Student: The target is an archaeal CBS domain-containing protein: MKVRHWIDEDVATSSGDISIKEAISILYKRHIGSIIIIDKDKKCKGIFTERDAIRVIADDIPLNTRLAEVMTTNLKTIDEHATFSMAKEIMRTHNIRHLPVVDEQGRLIGLLSLRKILDEVHEMHKIGR

The starting minibinder is: SEVERAAREARRRRRIFIRLLNKAGRELKKAGVGPKDDFSNELGFIALDAVDAFDRYMDALEALEEARAQ

Co-folded model of the target and the binder:
Amino acid sequence: MKVRHWIDEDVATSSGDISIKEAISILYKRHIGSIIIIDKDKKCKGIFTERDAIRVIADDIPLNTRLAEVMTTNLKTIDEHATFSMAKEIMRTHNIRHLPVVDEQGRLIGLLSLRKILDEVHEMHKIGR
Amino acid sequence: SEVERAAREARRRRRIFIRLLNKAGRELKKAGVGPKDDFSNELGFIALDAVDAFDRYMDALEALEEARAQ
């Protein structure tokens, strides 16, 4: 199957210029686990997760710090036309559970969430067998 | 026949998928995990194996449907 079958297009995005406090507020208010940081051309630059929020607090980083200074920048992405087998290999090799999907110009289209995919697979099995 | 071989492969893939899906479900329940980025590495690999098994099972069903259409 292709990755576009599994894409979640409802993805929180932000610039890197917002503060950590603003990012945490977005995570909390939207009940989401991650924010994808994009530039003005909508190219993926990083990710900030609930785990990153815990790390920031544990490391006593001031919450008025710019998000770009603490975000994960070794971001792996996948092309929208790729197979799910390719997505699986990236997730396994790099031990990641959220994989941004991009177009040919590197612009964000959506997100593959391993937990959301697994939940959908469970629901399809219960209903369709 | 081609249809019989495709049907056998689909049944094989279904058994693998169900086994891995049930394992993932039990481990998620045992861990009490909500939507978190901090799955243990082990739980993440278990989940990936289940989703991959589903993908391969769907491919086997598609191949069976194609064989039946000939």

Where do they meet?

Tutor: The binder's helices cover a hydrophobic patch formed by target Phe84, Leu114, Ile117, Leu118 and Val121. Target Lys88 and Arg92 pair with binder aspartates, and the binder's loop runs along target Arg97. Every structure and binding effect here comes from computation, not experiment.

Student: So if I introduce Asp37Thr/Ser40Ile/Ala47Glu, does predicted binding go down?

Tutor: Yes, it drops sharply, with no reliable pose, so I discard it. Originally, Asp37 touches target His98, Ser40 makes a backbone hydrogen bond to target Arg97, and Ala47 meets target Leu114. Burying glutamate beside that leucine may be costly, but the three effects are inseparable.

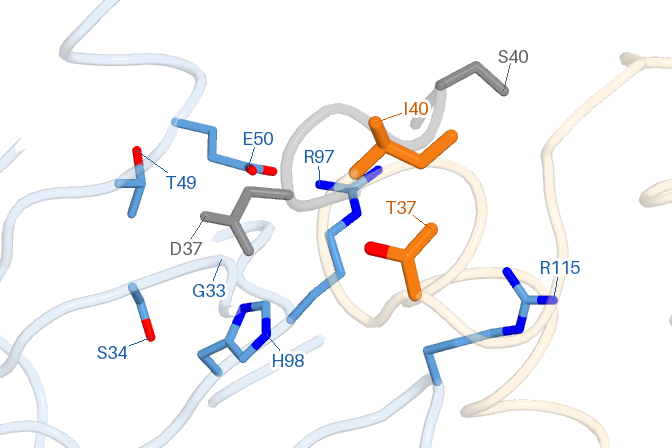
Asp37Thr and Ser40Ile are overlaid on the earlier pose near target Arg97 and His98, with old side chains gray, new ones orange and target residues blue. These views use one predicted model apiece and draw its polar contacts as dashes; a bond that most other predictions lack is treated as absent in the text.

Student: What would you expect Phe39Ala/Asp55Lys/Asp59Glu to do to binding?

Tutor: Probably weaken it greatly; no dependable complex emerges. Alanine removes the loop ring lying against target Arg97 and Arg115. Lysine reverses the charge of Asp55, which hydrogen-bonds to target Met1's backbone. Either could hurt, whereas Asp59 only grazes that methionine. The starting design stays.

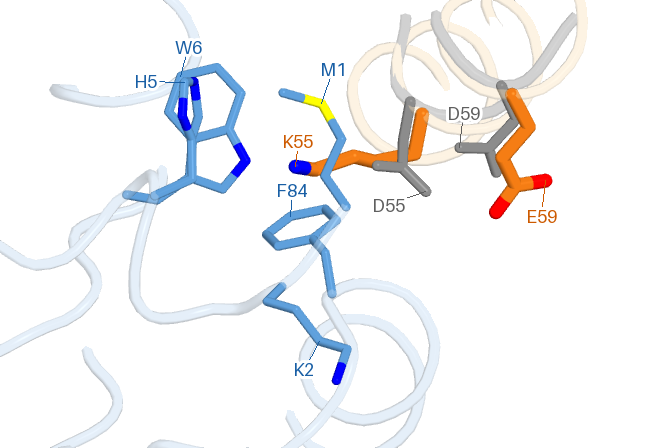
Asp55Lys and Asp59Glu are overlaid on the earlier pose near target Met1, Lys2 and Phe84.

Student: Tell me plainly whether Lys36Pro helps or harms predicted binding.

Tutor: It helps, giving the best design so far. Lys36 has no lasting target contact, while Pro36 makes a backbone hydrogen bond to target Arg115. The binder shifts, bringing its Pro35 against target Leu118. Proline restricts the backbone, so it may hold the loop in a useful shape.

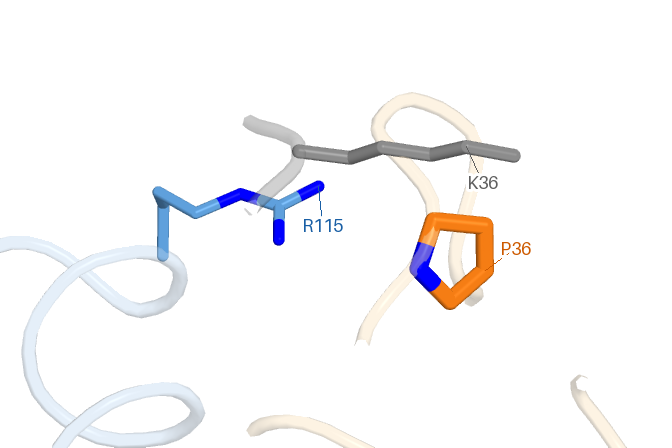
Lys36Pro is shown beside target Arg115, with the old binder overlaid on the new pose.

Student: What consequence does Ala47Met have in the model?

Tutor: Predicted binding becomes weaker, so alanine stays. In the proline-containing design, this second-helix residue touches target Ile117, Leu118 and Val121; methionine meets Leu114, Arg115 and Leu118. The binder moves, and its Leu28 loses target Leu118 and His122. The longer side chain may not fit with its present neighbours.

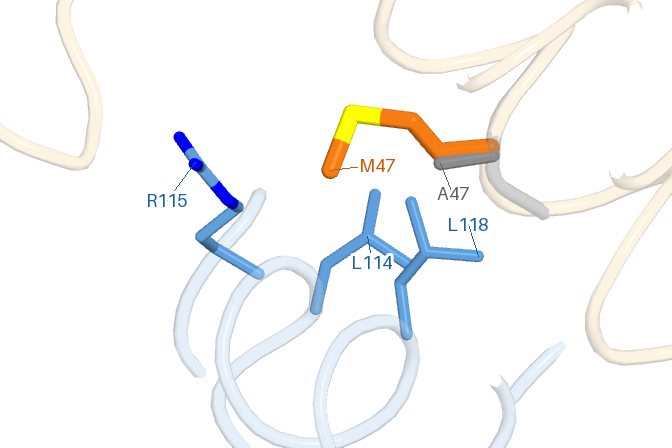
Ala47Met is shown near target Leu114, Arg115 and Leu118, with the old binder overlaid on the new pose.

Student: Relative to the best design so far, would Asp59Leu be expected to raise or lower binding?

Tutor: Neither, most likely, and it isn't kept. Asp59 hydrogen-bonds to target Met1's backbone, which leucine's side chain cannot do; it merely brushes that residue. This peripheral bond seems to contribute little.

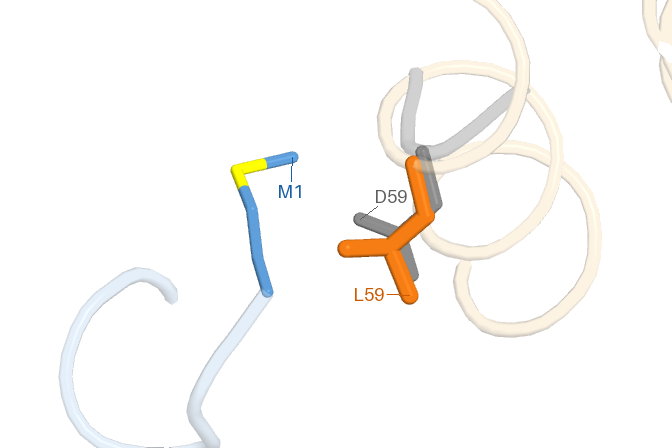
Asp59Leu is shown beside target Met1.

Student: If I introduce Pro35Leu/Phe39Ile/Phe54Gly, does predicted binding fall?

Tutor: Yes, steeply, so it is dropped. Leu35 loses proline's backbone hydrogen bond to target Arg115. Ile39 keeps its backbone bond to target Arg97 but loses the ring's packing against Arg97 and Leu114. Gly54 gives up target Trp6 and Met124. Loop and helix both lose contacts, so blame cannot be assigned.

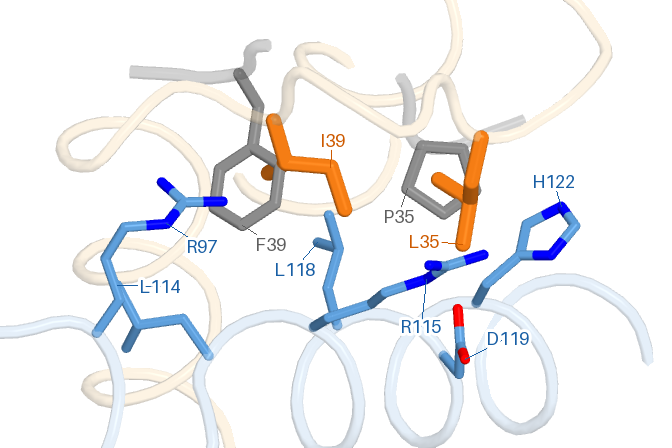
Phe39Ile and Pro35Leu are shown near target Arg97, Leu114, Arg115 and Leu118.

Student: What would you expect from Phe45Asn/Ala47Met/Val51Leu?

Tutor: Probably stronger binding; all three carry forward. The pose shifts, and Met47 again meets target Leu114, Arg115 and Leu118. Leu51 keeps valine's contacts with target Phe84 and Ile117, trading Trp6 for Leu118 and Val121. Asn45 only skims target Arg92, abandoning phenylalanine's packing there and on Met91 and Leu114. Since Met47 alone scores worse, its companions apparently matter, perhaps by letting the helix settle differently.

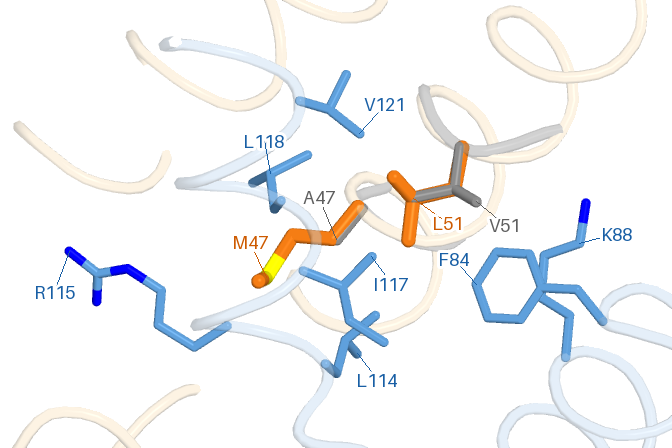
Val51Leu and Ala47Met are shown near target Phe84, Leu114 and Leu118, with the old binder overlaid on the new pose.

Student: Does Leu21Ala/Gly44Ala/Phe54His help or harm predicted binding?

Tutor: It helps, and becomes the best design so far. In the first helix, Leu21 rests on target His122 and His125; Ala21 makes a backbone hydrogen bond to His122 and touches Ile127. His54 keeps phenylalanine's contacts with target Trp6 and Val121, loses Met1 and Met124, and hydrogen-bonds to His125. A polar ring plausibly suits that mixed surface. Ala44, like glycine, hardly reaches the target. No substitution earns individual credit.

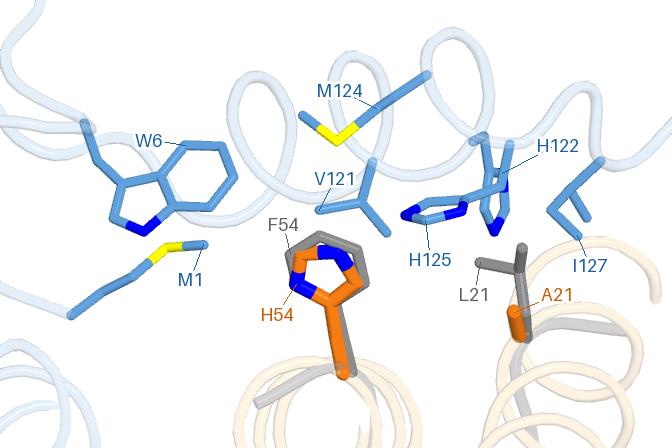
Phe54His and Leu21Ala are shown near target Trp6, His122, His125 and Ile127.

Student: What consequence does Ala21Ile/Ala24Leu/Ala44Tyr have?

Tutor: Predicted binding becomes much weaker, so the alanines stay. Ile21 exchanges target His122 and Ile127 for Val121, and Leu24 largely loses alanine's contact with target Leu118. Tyr44 reaches target Met91, Arg97 and Leu114, but the binder shifts and its Phe39 no longer lies against Arg97. The added bulk may prevent close seating.

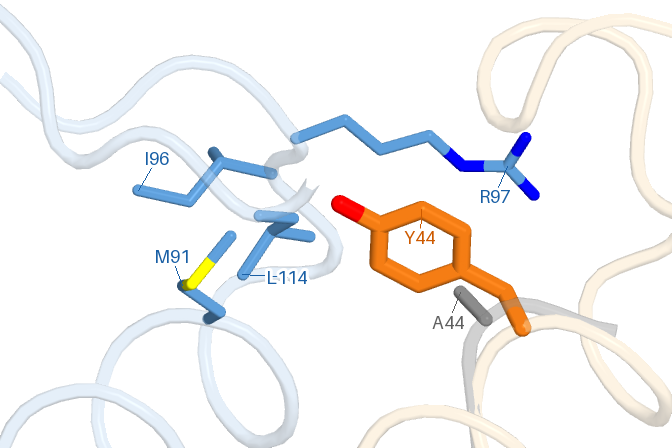
Ala44Tyr is shown among target Met91, Ile96, Arg97 and Leu114.

Student: Would Asp37Glu/Asp55Gly/Met58Ile be expected to raise or lower binding?

Tutor: Lower it greatly, most likely; it isn't kept. Glu37 gains a hydrogen bond to target His98 but loses aspartate's backbone bond to target Glu50, whose like charge remains close. Gly55 removes a salt bridge to target Lys88 and may loosen the helix. Ile58 touches target Met1 as methionine does, making it the least obvious suspect.

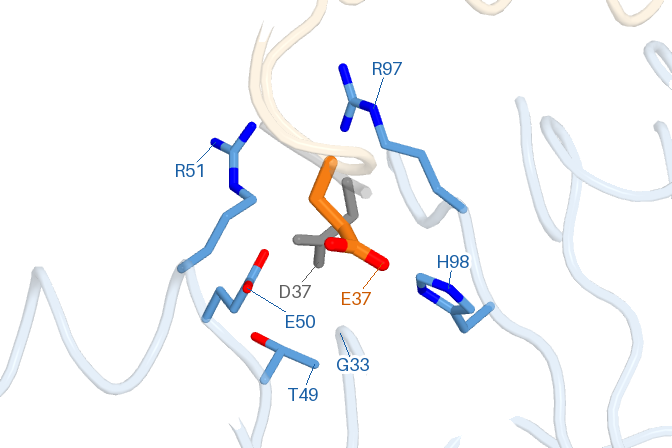
Asp37Glu is shown near target Glu50, Arg97 and His98.

Student: So if I introduce Asn41Asp, does predicted binding go down?

Tutor: No, it holds about steady, and asparagine stays. At the start of the second helix, a hydrogen bond to target Arg97 becomes a salt bridge, while contact with target Asn95 persists. The cost of stripping water from the charges may cancel the gain.

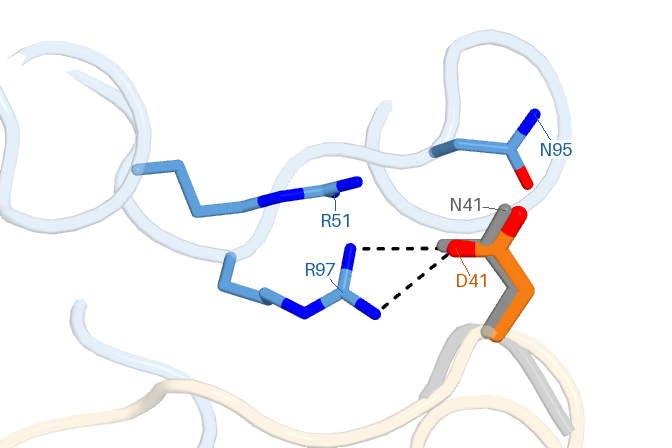
Asn41Asp is shown near target Asn95 and Arg97.

Student: What would you expect Phe17Trp to do to binding?

Tutor: Probably weaken it, so phenylalanine stays. Both rings lie against target Val121 and His125, but with tryptophan, binder His54 and Tyr57 lose their packing on His125. The larger ring may crowd its neighbours.

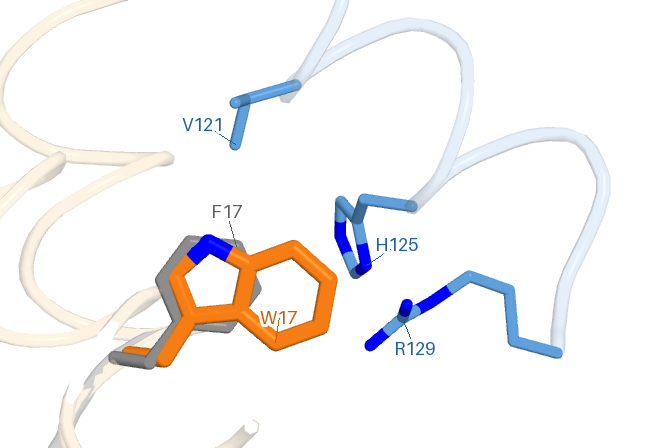
Phe17Trp is shown near target Val121, His125 and Arg129.

Student: Does Ala21Glu/Ala24Glu/Tyr57Pro help or harm predicted binding?

Tutor: It harms it severely, leaving no trustworthy pose, and is set aside. Glutamates replace alanines that face target Ile127 and Leu118, potentially burying charge. Proline removes the ring touching target His125 and could kink the second helix. Any of these might be responsible.

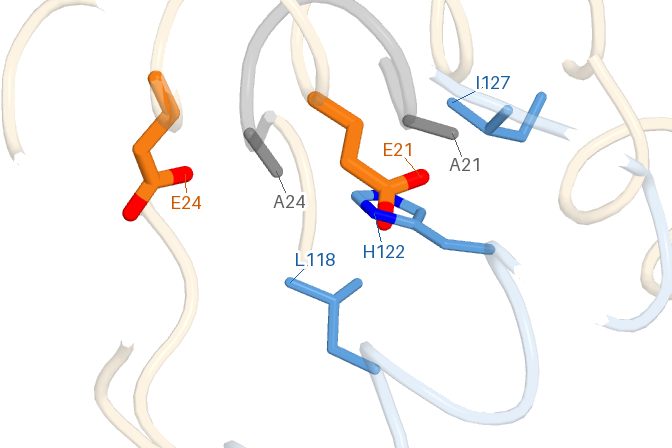
Ala21Glu and Ala24Glu are overlaid on the earlier pose near target Leu118, His122 and Ile127.

Student: What consequence does Ile18Trp/Ala44Ile/Asp49Glu have?

Tutor: Predicted binding becomes far weaker, so none is kept. Ile18 and Ala44 scarcely reach the target, whereas Trp18 meets target His122, His125 and Lys126, and Ile44 meets target Asn95, Ile96, Arg97 and Leu114. But the pose shifts, and Glu49 loses aspartate's salt bridge to target Arg92. The extra contacts seemingly fail to compensate.

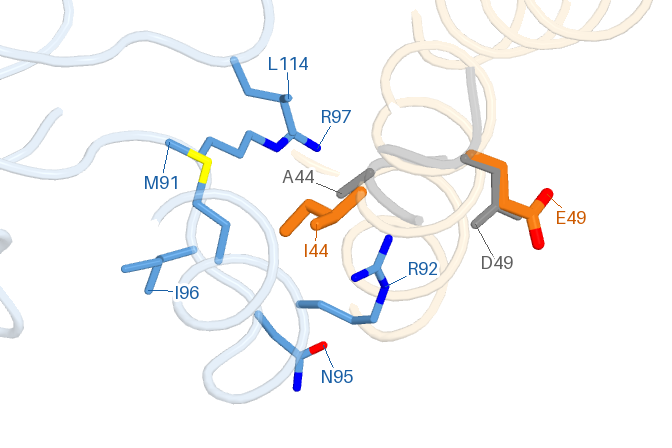
Ala44Ile and Asp49Glu are shown near target Arg92, Arg97 and Leu114.

Student: Would Ala21Glu/Leu28Trp/Asp55Pro be expected to raise or lower binding?

Tutor: Lower it sharply, most likely, so it is discarded. Glu21 still hydrogen-bonds to target His122 and gains a salt bridge to Arg129, while Trp28 touches target Arg115 as leucine does. Pro55 loses the bridge to target Lys88 and may distort the helix, since binder His54 and Met58 also leave target Trp6 and Met1, respectively.

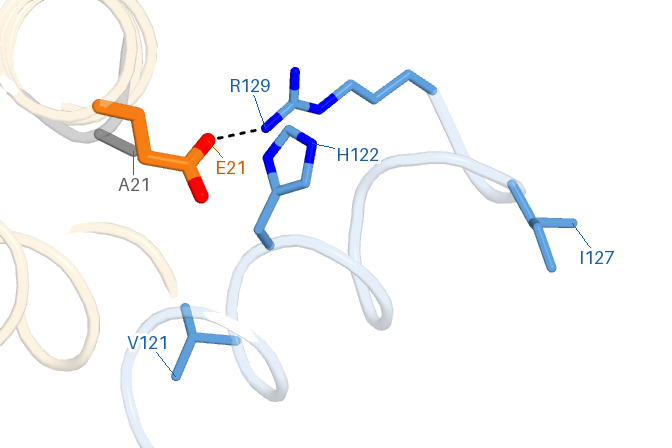
Ala21Glu is shown near target His122, Ile127 and Arg129.

Student: If I introduce Gly25Thr/Met47Trp/Leu51Ile, does predicted binding drop?

Tutor: Yes, heavily, and it isn't kept. Trp47 retains target Leu118 but loses Leu114 and Arg115, and Ile51 trades target Val121 for Trp6. Thr25 reaches target Gly128 where glycine only grazes His122, while binder Ala21 loses its bond to His122. A rigid ring and branched side chains may fit less well, though their effects are entangled.

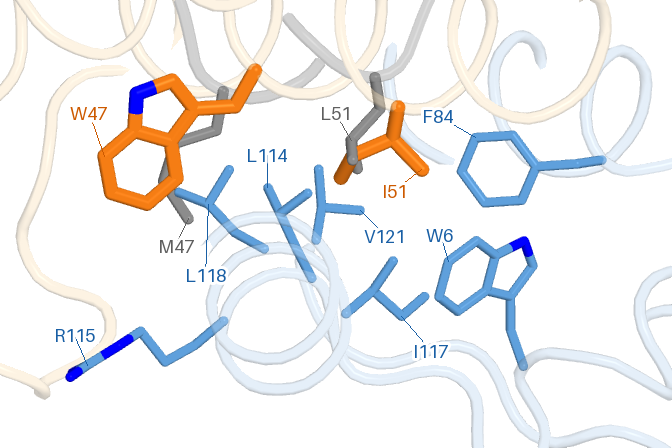
Leu51Ile and Met47Trp are shown near target Phe84, Leu114, Leu118 and Val121.

Student: Which candidate is best overall?

Tutor: The one combining Lys36Pro, Phe45Asn/Ala47Met/Val51Leu and Leu21Ala/Gly44Ala/Phe54His. It has a confidently modelled interface and far better predicted binding than the start: SEVERAAREARRRRRIFIRLANKAGRELKKAGVGPPDDFSNELANIMLDALDAHDRYMDALEALEEARAQ

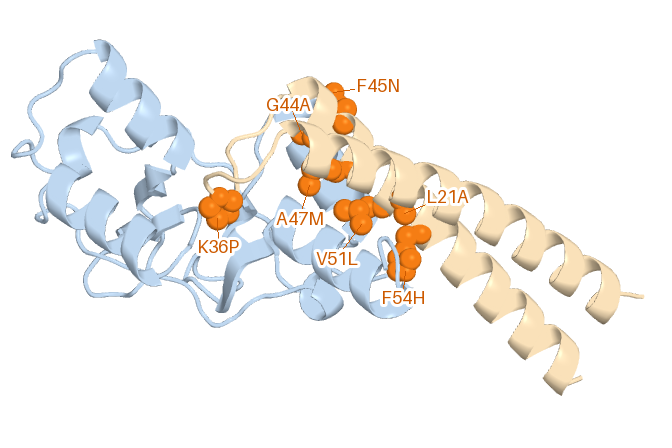
The final complex shows the target in pale blue, the binder in pale orange and substituted side chains as orange spheres.

Student: What does this target want from a binder?

Tutor: The predictions favor aliphatic side chains over its hydrophobic patch: binder Met47, Leu48 and Leu51, with the methionine succeeding only alongside Asn45 and Leu51. Around that core, they favor binder Asp49, Asp52 and Asp55 facing target Lys88 and Arg92, and the rings of binder Phe17, His54 and Tyr57 around target His125. In the loop, they favor Pro36, with Phe39 and Ser40 making backbone bonds to target Arg97.

They lean against enlarging binder alanines 21, 24 and 44, putting charge against the hydrophobic patch, placing proline or glycine late in the second helix, and using tryptophan at 17 or 47. Apart from Phe17Trp, these warnings come from grouped substitutions, so they describe trends rather than isolated effects.